The target, a peptidyl-prolyl cis-trans isomerase: MTKNPVVEVKTDLGSFYIELFPDKAPITVENFLKYIDAGFYDGLIFHRIIPGFVVQGGGFDENMNYKKPLYPPIKNEAKNGLRNSYGTVAMARTTEIDSATSQFFINLAENYQLDHQGETPDTYGYAVFGKVIEGMKVVEWIARIPTTSKMGFENVPIHPVKIHYIKRVENR

The starting design, a 66-residue minibinder: MSEEERERMIEEAREYLRRQLRRDLAGERELSEEEREREVERLVEYGVQAYYEITISYRRYLRLRQ

Here is the predicted structure of the unmutated complex.
């Protein structure tokens, strides 16, 4: 029996549940849970939707206002052996390897080009730290929302999907 | 989209965030004006870069599927 944490992501379109992997991504999971426990994600949206690739959220509200991170950037755990496969959850970041803060994405395909392949910023990859274990259909519904470019941002949903909350769940 | 068009769009995003973050940090009495502006620029770059970095990976992904 696994003891991994599970969190519920409650959205306008329903809930999905992410199993987190602290044995493989201890720094990343600790960071993600700190944002969750602070209520940081409440009212933010899935602000970038690229069908067949990723659904990205956790940084912007429905007006595309950037919510400043609460905590410093973390070390990139992309060398943990977990792959960017369908339904996995990974941290977004800048070009700098150790720059993830609050933003995360859900893989909609086998995105193995995002895995750790080398030690340079271009090849270091993106740290997988969880996977959707229930409600992947909700993520797929989010992925079908039409998008537009606005305010200099590509792939912004025309009808934003709000995160009502992300919370730890027990007895999953 | 041309590289020039992309660069113009990204700069538009920077300006949008810059205006928003200047408003948000205007009430930070514990920071000097210079400190607030540095923090604004730091946050703008983080927000825009984190938004667009996966796009570089996405375009590479699309090319590999061809």
């Amino acid at each position: 029996m696994t003891k991994n944490p599970v969190v519920e992501v409650k959205t306008d379109l329903g809930s999905f549940y992410i199993e987190l992997f602290p044995d493989k991504a201890p720094i990343t999971v600790e960071n993600f849970l700190k944002y969750i426990d602070a209520g940081f994600y409440d009212g933010l949206i899935f602000h970038r939707i690229i069908p067949g690739f990723v659904v990205q959220g956790g940084g912007f509200d429905e007006n595309m206002n950037y919510k400043k991170p609460l905590y410093p950037p973390i070390k990139n755990e992309a060398k943990n052996g977990l792959r960017n496969s369908y339904g996995t959850v990974a941290m977004a970041r800048t070009t700098e390897i150790d720059s993830a803060t609050s933003q995360f994405f859900i893989n909609l395909a086998e995105n193995y080009q995002l895995d750790h392949q080398g030690e340079t910023p271009d090849t270091y990859g993106y740290a997988v730290f969880g996977k959707v274990i229930e409600g992947m259909k909700v993520v797929e519904w989010i992925a079908r929302i039409p998008t537009t470019s606005k305010m200099g941002f590509e792939n912004v949903p025309i009808h934003p999907v709000k995160i009502h909350y992300i919370k730890r769940v027990e007895n999953r | 989209m041309s590289e020039e068009e992309r660069e113009r769009m990204i700069e538009e995003a920077r300006e949008y965030l810059r205006r928003q973050l200047r408003r948000d940090l205007a009430g930070e009495r514990e920071l000097s004006e210079e400190e607030r502006e540095r923090e604004v620029e730091r946050l703008v770059e983080y927000g825009v870069q984190a938004y667009y970095e996966i796009t570089i990976s996405y375009r590479r992904y699309l090319r590999l599927r061809q």

The binder's first helix lay against two target loops, around Met64 and Phe153. Its second helix crossed the strands carrying the target's Arg48, Phe53 and Gln56 and reached the loop at Thr94. Every structure and binding effect described here was computed, not measured.

Trial 1 combined E12I, A13K and R60Q, and ranked far worse than the starting design. No reliable pose emerged, so there were no new contacts to inspect. The binder's Ala13 had sat against the target's Gly152 and Phe153, where a long, charged lysine may not have fitted.

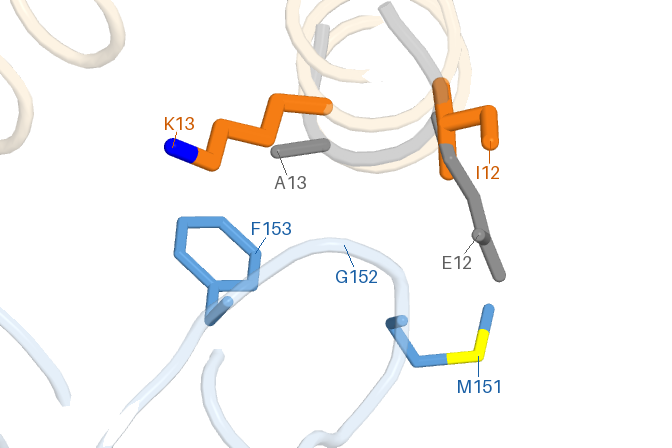
A13K and E12I beside the target's Met151, Gly152 and Phe153, with old side chains gray, new ones orange and target residues blue. Dashes in these pictures mark polar contacts in a single prediction; the discussion ignores those that don't recur across predictions.

Trial 2, with Y16K, Y51H and T55G, ranked worse. The binder's Tyr51 had lain among the target's His47, Arg48, Phe60, Met64, Phe153 and Glu154; the smaller histidine lost His47, Phe60 and Met64, plausibly leaving the pocket underfilled. Glycine gave up threonine's hydrogen bond to the target's Arg48, while lysine added hydrogen bonds along the target's Met64 loop.

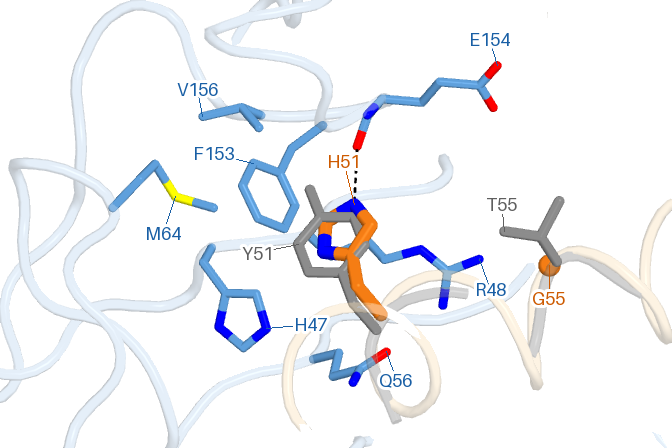
Y51H and T55G with the target's His47, Arg48, Met64 and Phe153.

L17A, L43E and Y46W also ranked worse, in trial 3. Glutamate gained a hydrogen bond to the target's Tyr66, and tryptophan reached the target's Pro73. Alanine, however, lost leucine's packing against the target's Phe60, Tyr66 and Phe153, and uncovering that aromatic patch probably outweighed the gains.

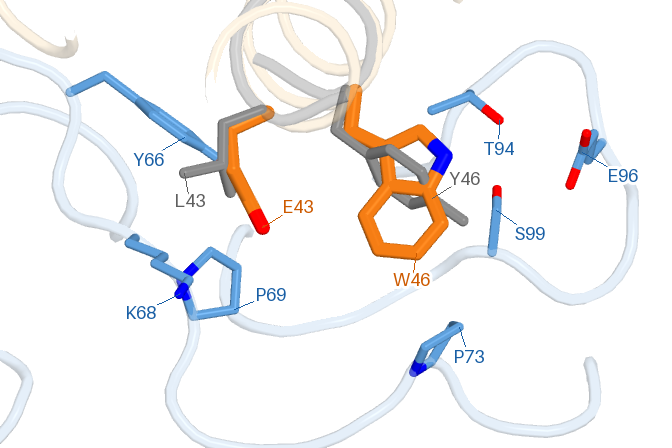
Y46W and L43E near the target's Tyr66, Lys68, Pro73 and Thr94.

Trial 4 brought together E12I, Q20I and R60Q and ranked far worse. The binder's Ile12 kept glutamate's contacts, and Arg60 had only grazed the target. The clearest loss was the hydrogen bond from the binder's Gln20 to the target's Tyr66 backbone, which isoleucine's side chain cannot make. The binder's Leu17 also came away from the target's Phe60, suggesting a shifted first helix.

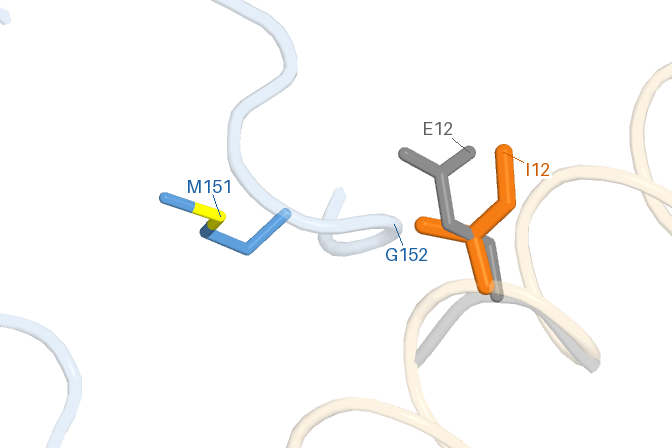
E12I next to the target's Met151 and Gly152.

With L25Q, Q49L and A50L, trial 5 ranked far worse. The complex could not be modelled with confidence. The binder's Gln49 and Ala50 had rested on the target's Thr94 and Arg93, respectively, and branched leucines may have suited that polar loop poorly, though the cause remained unresolved.

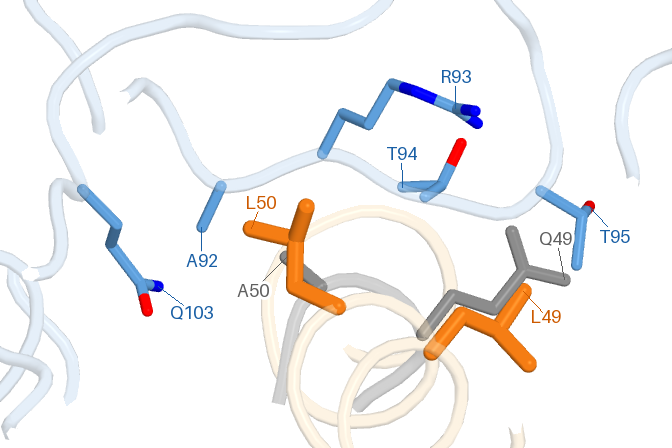
A50L and Q49L by the target's Ala92, Arg93, Thr94 and Gln103.

Trial 6 introduced A50M, Y51F and S57R and ranked better. Methionine kept the backbone hydrogen bond to the target's Gln56 and extended alanine's packing from Arg93 to Ala92, Thr94 and Gln103, perhaps because its unbranched chain could follow the surface. Phenylalanine retained most of tyrosine's packing without its hydrogen bonds. Arginine exchanged serine's bond to the target's Tyr126 for bonds to the backbone of Gln113 and Asp122. No replacement could be credited alone, and all three went forward in the working design.

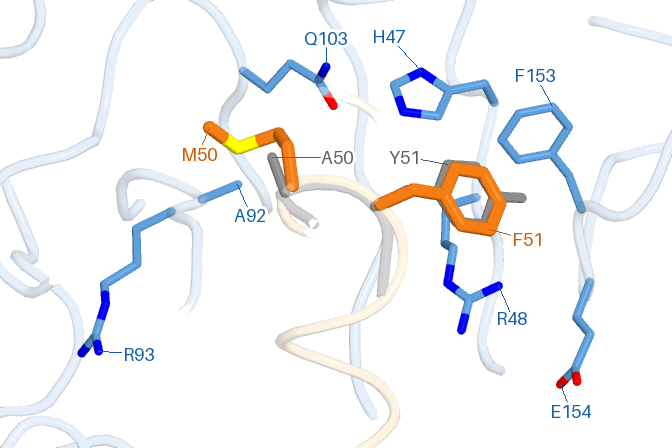
Y51F and A50M among the target's His47, Arg48, Arg93, Gln103 and Phe153.

F51W, I54G and Y58W made up trial 7, which ranked far worse than the new working design. The binder's Trp51 touched more of its pocket, but Trp58 lost tyrosine's contacts with the target's Ile50 and Phe53. Glycine abandoned the target's Phe53, Phe105, Leu114 and Tyr126, and emptying the hydrophobic hollow that isoleucine had filled was probably costly.

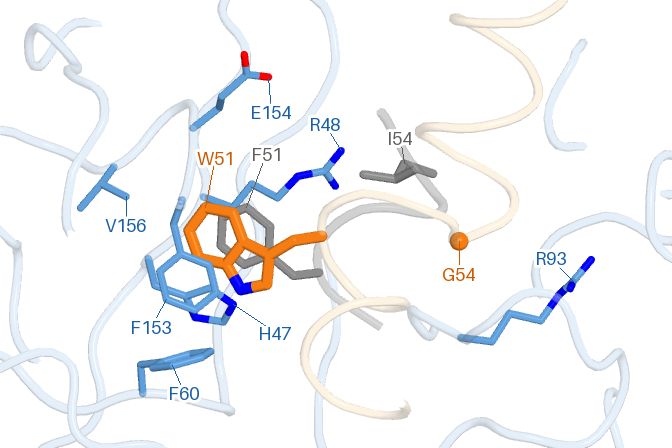
F51W and I54G with the target's His47, Arg48, Phe60 and Phe153.

The design from trial 8, carrying Y16A, L17F and R60Y, ranked far worse as well. Alanine lost tyrosine's hydrogen bond and packing at the target's Met64, along with Met151. Phenylalanine, although larger than leucine, no longer met the target's Tyr66. The binder's Arg60 had by now formed a salt bridge with the target's Asp122, which neutral tyrosine could not maintain.

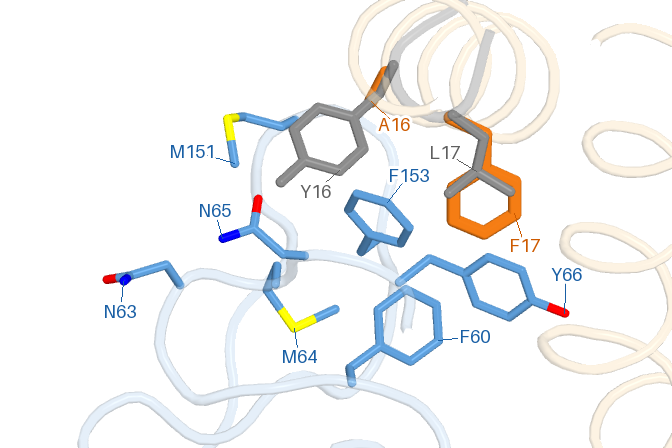
Y16A and L17F facing the target's Phe60, Met64, Tyr66 and Phe153.

Trial 9 tested L43M, Y52H and R59Y, and the result ranked worse. Methionine rested on the target's Lys68 as leucine had. The binder's Tyr52 had hydrogen-bonded to the backbone of the target's Gly152 and Glu154, whereas the shorter histidine only brushed that loop. Replacing the binder's Arg59 removed a salt bridge to Glu154, so two replacements apparently loosened the same loop contact.

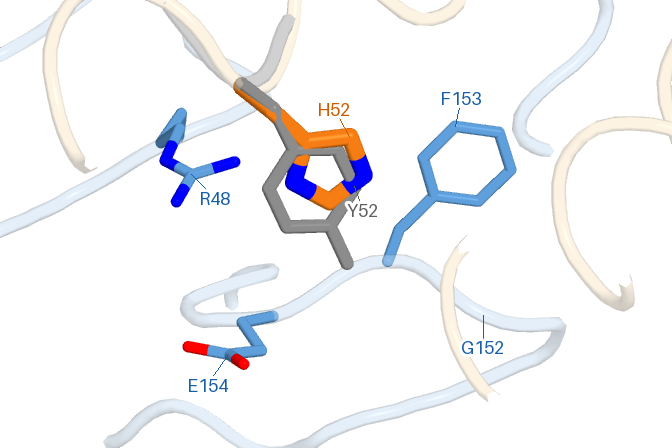
Y52H near the target's Arg48, Gly152, Phe153 and Glu154.

In trial 10, Q20L, G47L and Y61R ranked far worse. The binder's Leu47 packed against the target's Tyr66, and Arg61 added a hydrogen bond to the target's Asn111. But the binder's Leu20 lost glutamine's bond to the Tyr66 backbone, and its Tyr16 and Leu17 shed packing. Either the missing bond or new bulk between the helices could have displaced the first helix.

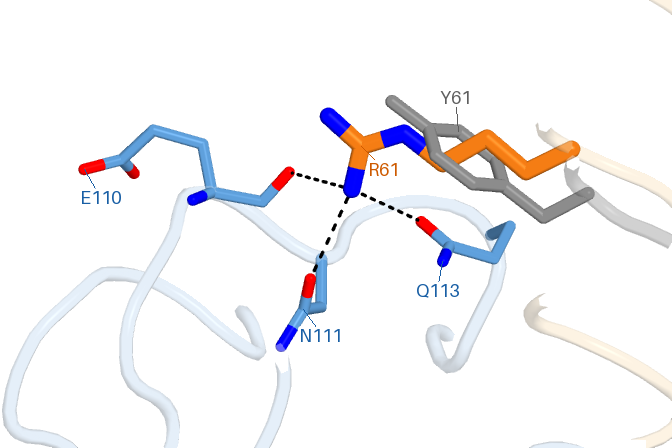
Y61R beside the target's Glu110, Asn111 and Gln113.

Y16H, F51Y and I54P followed in trial 11 and ranked worse. Histidine kept most of tyrosine's contacts, and the restored binder Tyr51 recovered its hydrogen bonds. Proline touched only the target's Arg48, leaving isoleucine's hollow vacant. Since proline also lacks the amide hydrogen a helix needs, it was the likeliest cause.

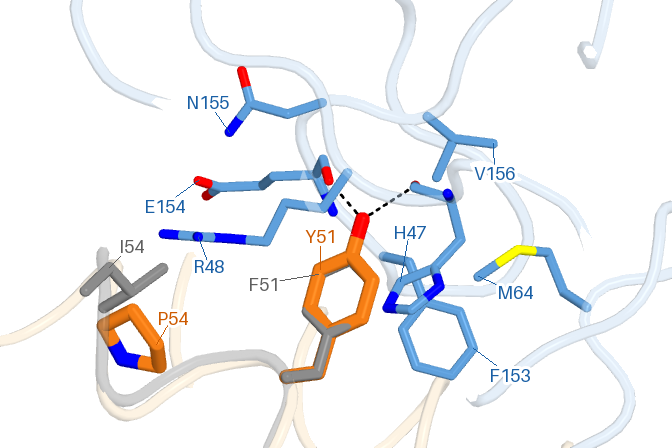
F51Y and I54P with the target's His47, Arg48, Phe153 and Glu154.

Trial 12 made the replacements L25F, M50R and E53V and ranked far worse. It yielded no trustworthy pose. Arginine would have put a positive charge where methionine had packed beside the target's Arg93, while valine removed a nearby negative one. Repulsion was a possible explanation, but no contacts were available to support it.

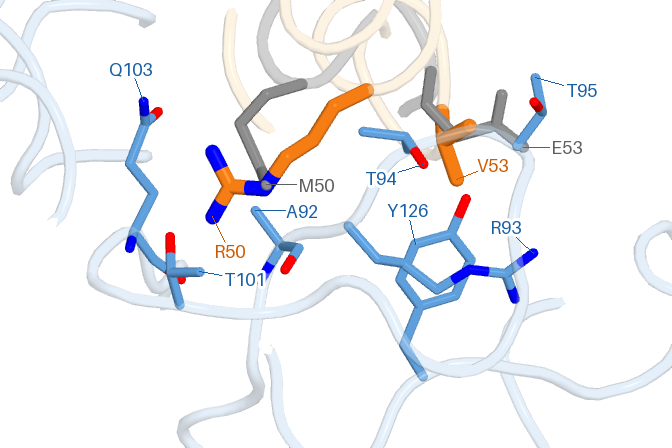
M50R and E53V, laid onto the earlier design's pose, by the target's Arg93, Thr94 and Gln103.

When trial 13 combined I54Q, Y58K and Y61I, the design ranked far worse. Glutamine hydrogen-bonded to the target's Arg48 but lost Phe105 and Leu114, seemingly a poor trade in a hydrophobic hollow. Neither lysine nor isoleucine made steady contact, so the tyrosines' packing on the target's Ile50, Phe53 and Gln113 went too.

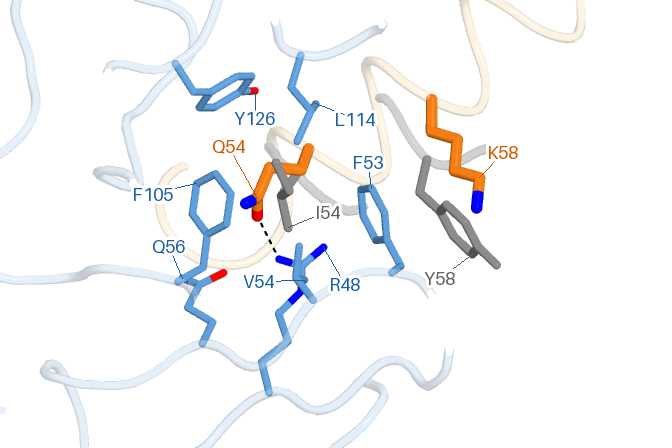
I54Q and Y58K near the target's Arg48, Phe53, Phe105 and Leu114.

Trial 14, comprising A13G, Q20P and F51L, likewise ranked far worse. Glycine and proline both tend to destabilize helices, and the first helix lost packing on the target's Gly152 and hydrogen bonds to Met64 and Tyr66. Leucine still packed on the target's Phe60 and Phe153 but covered less of the pocket than phenylalanine had.

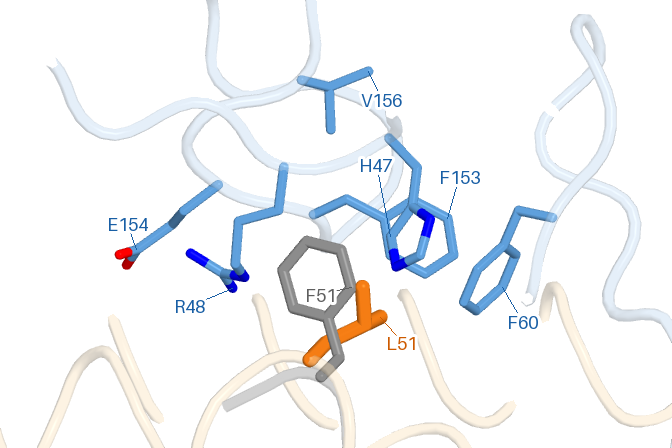
F51L among the target's His47, Arg48, Phe60 and Phe153.

A13Y, F51Y and I54Y ranked far worse in trial 15. The binder could not be placed convincingly. Because tyrosine had fitted at binder position 51 before, crowding seemed more likely at position 13, close against the target's Gly152, or in the hollow around position 54.

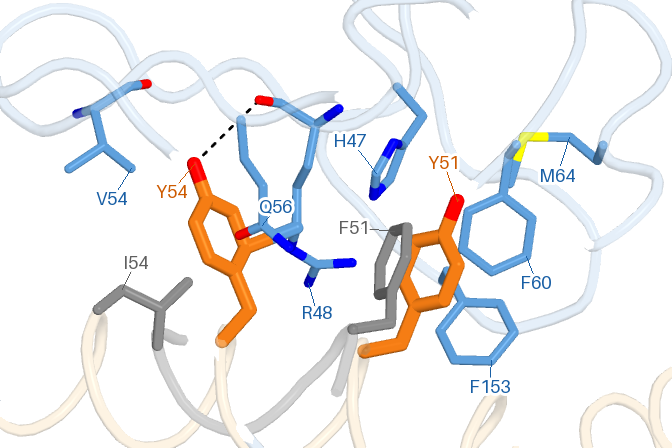
F51Y and I54Y with the target's His47, Arg48, Gln56 and Phe60.

For trial 16 the replacements were E12L, F51S and Y58I, and the design ranked worse. Serine kept only the target's Phe153 from the ring's packing partners, again suggesting an underfilled pocket, although its backbone hydrogen-bonded to Arg48. Leucine merely skimmed the target's Met151 and Gly152, and isoleucine exchanged the target's Ile50 for Gln113 while keeping Phe53.

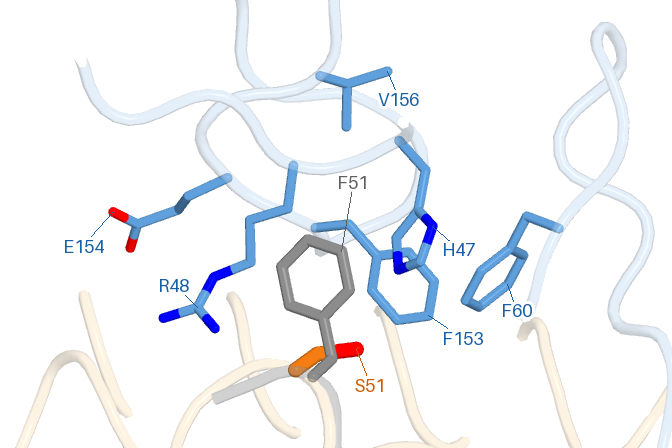
F51S beside the target's Arg48, Phe60 and Phe153.

Trial 17 joined I54V, T55G and Y61W and ranked better. Valine kept isoleucine's packing on the target's Phe53, Phe105, Leu114 and Tyr126, and tryptophan stayed on Gln113. Glycine lost threonine's hydrogen bond to the target's Arg48, but the backbone of the binder's Phe51 and Tyr52 now bonded to it, and the binder's Arg6 gained a salt bridge with the target's Glu154. Smaller side chains may have let the helix settle closer. All three replacements entered the working design, their separate effects unknown.

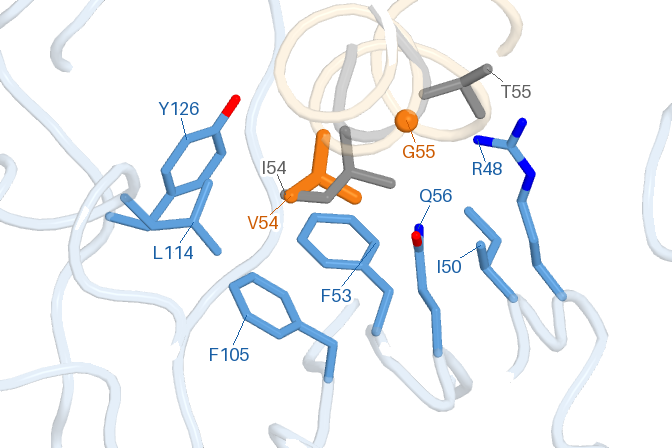
I54V and T55G with the target's Arg48, Phe53, Phe105, Leu114 and Tyr126.

Trial 18, with E12I, Y16K and E37R, ranked about level with the working design, which was retained. Isoleucine packed on the target's Met151 and Gly152 as glutamate had, and binder position 37 stayed clear of the target. Lysine gave up the target's Phe153 but added hydrogen bonds to Asn63 and Asn65, perhaps an even exchange. This suggested that E12I and Y16K had not driven the earlier losses.

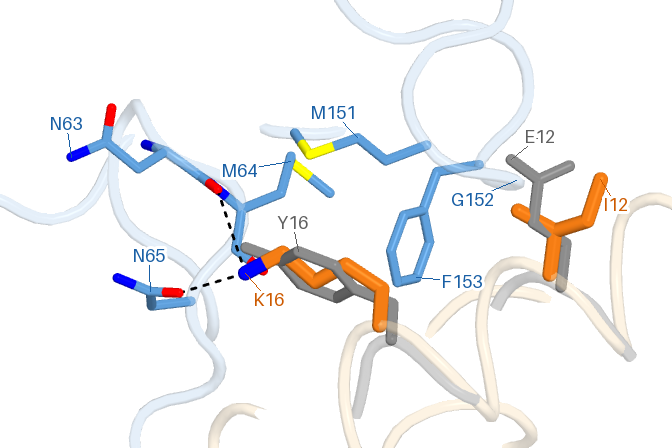
Y16K and E12I along the target's Asn63, Met64, Asn65, Met151 and Gly152.

The best design overall came from trial 17. It carried A50M, Y51F, I54V, T55G, S57R and Y61W, ranked better than the start, and had a confidently predicted interface.

Its sequence: MSEEERERMIEEAREYLRRQLRRDLAGERELSEEEREREVERLVEYGVQMFYEVGIRYRRWLRLRQ

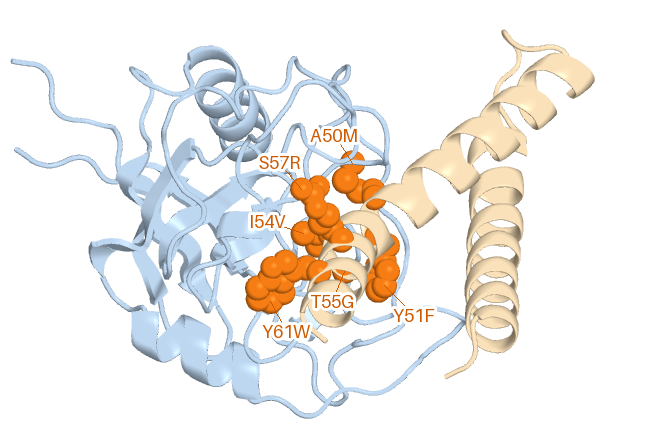
The final complex, with the target pale blue, the binder pale orange and side chains that differ from the start as orange spheres.

Because replacements always came in groups, preferences at single positions remained inferences. On the binder's second helix, the predictions favored phenylalanine or tyrosine at 51, between the target's Arg48, Phe60 and Phe153, and valine or isoleucine at 54, against Phe53, Phe105, Leu114 and Tyr126. They favored flexible methionine at 50 beside the target's Arg93, tyrosines at 52 and 58, an aromatic ring at 61, and arginines at 57 and 60 near the target's Asp122. Glycine was acceptable at 55, with the binder's backbone engaging the target's Arg48.

On the first helix, they favored alanine at 13, leucine at 17 on the target's aromatic patch, and glutamine at 20 for the target's Tyr66 backbone. Position 16 accepted tyrosine or lysine, both long enough to pack and hydrogen-bond at the target's Met64, and position 12 tolerated glutamate or isoleucine. The predictions argued against bulk at 13, nonpolar side chains at 20, leucine or arginine at 50, small side chains at 51, glycine or polar residues at 54, and proline within either helix.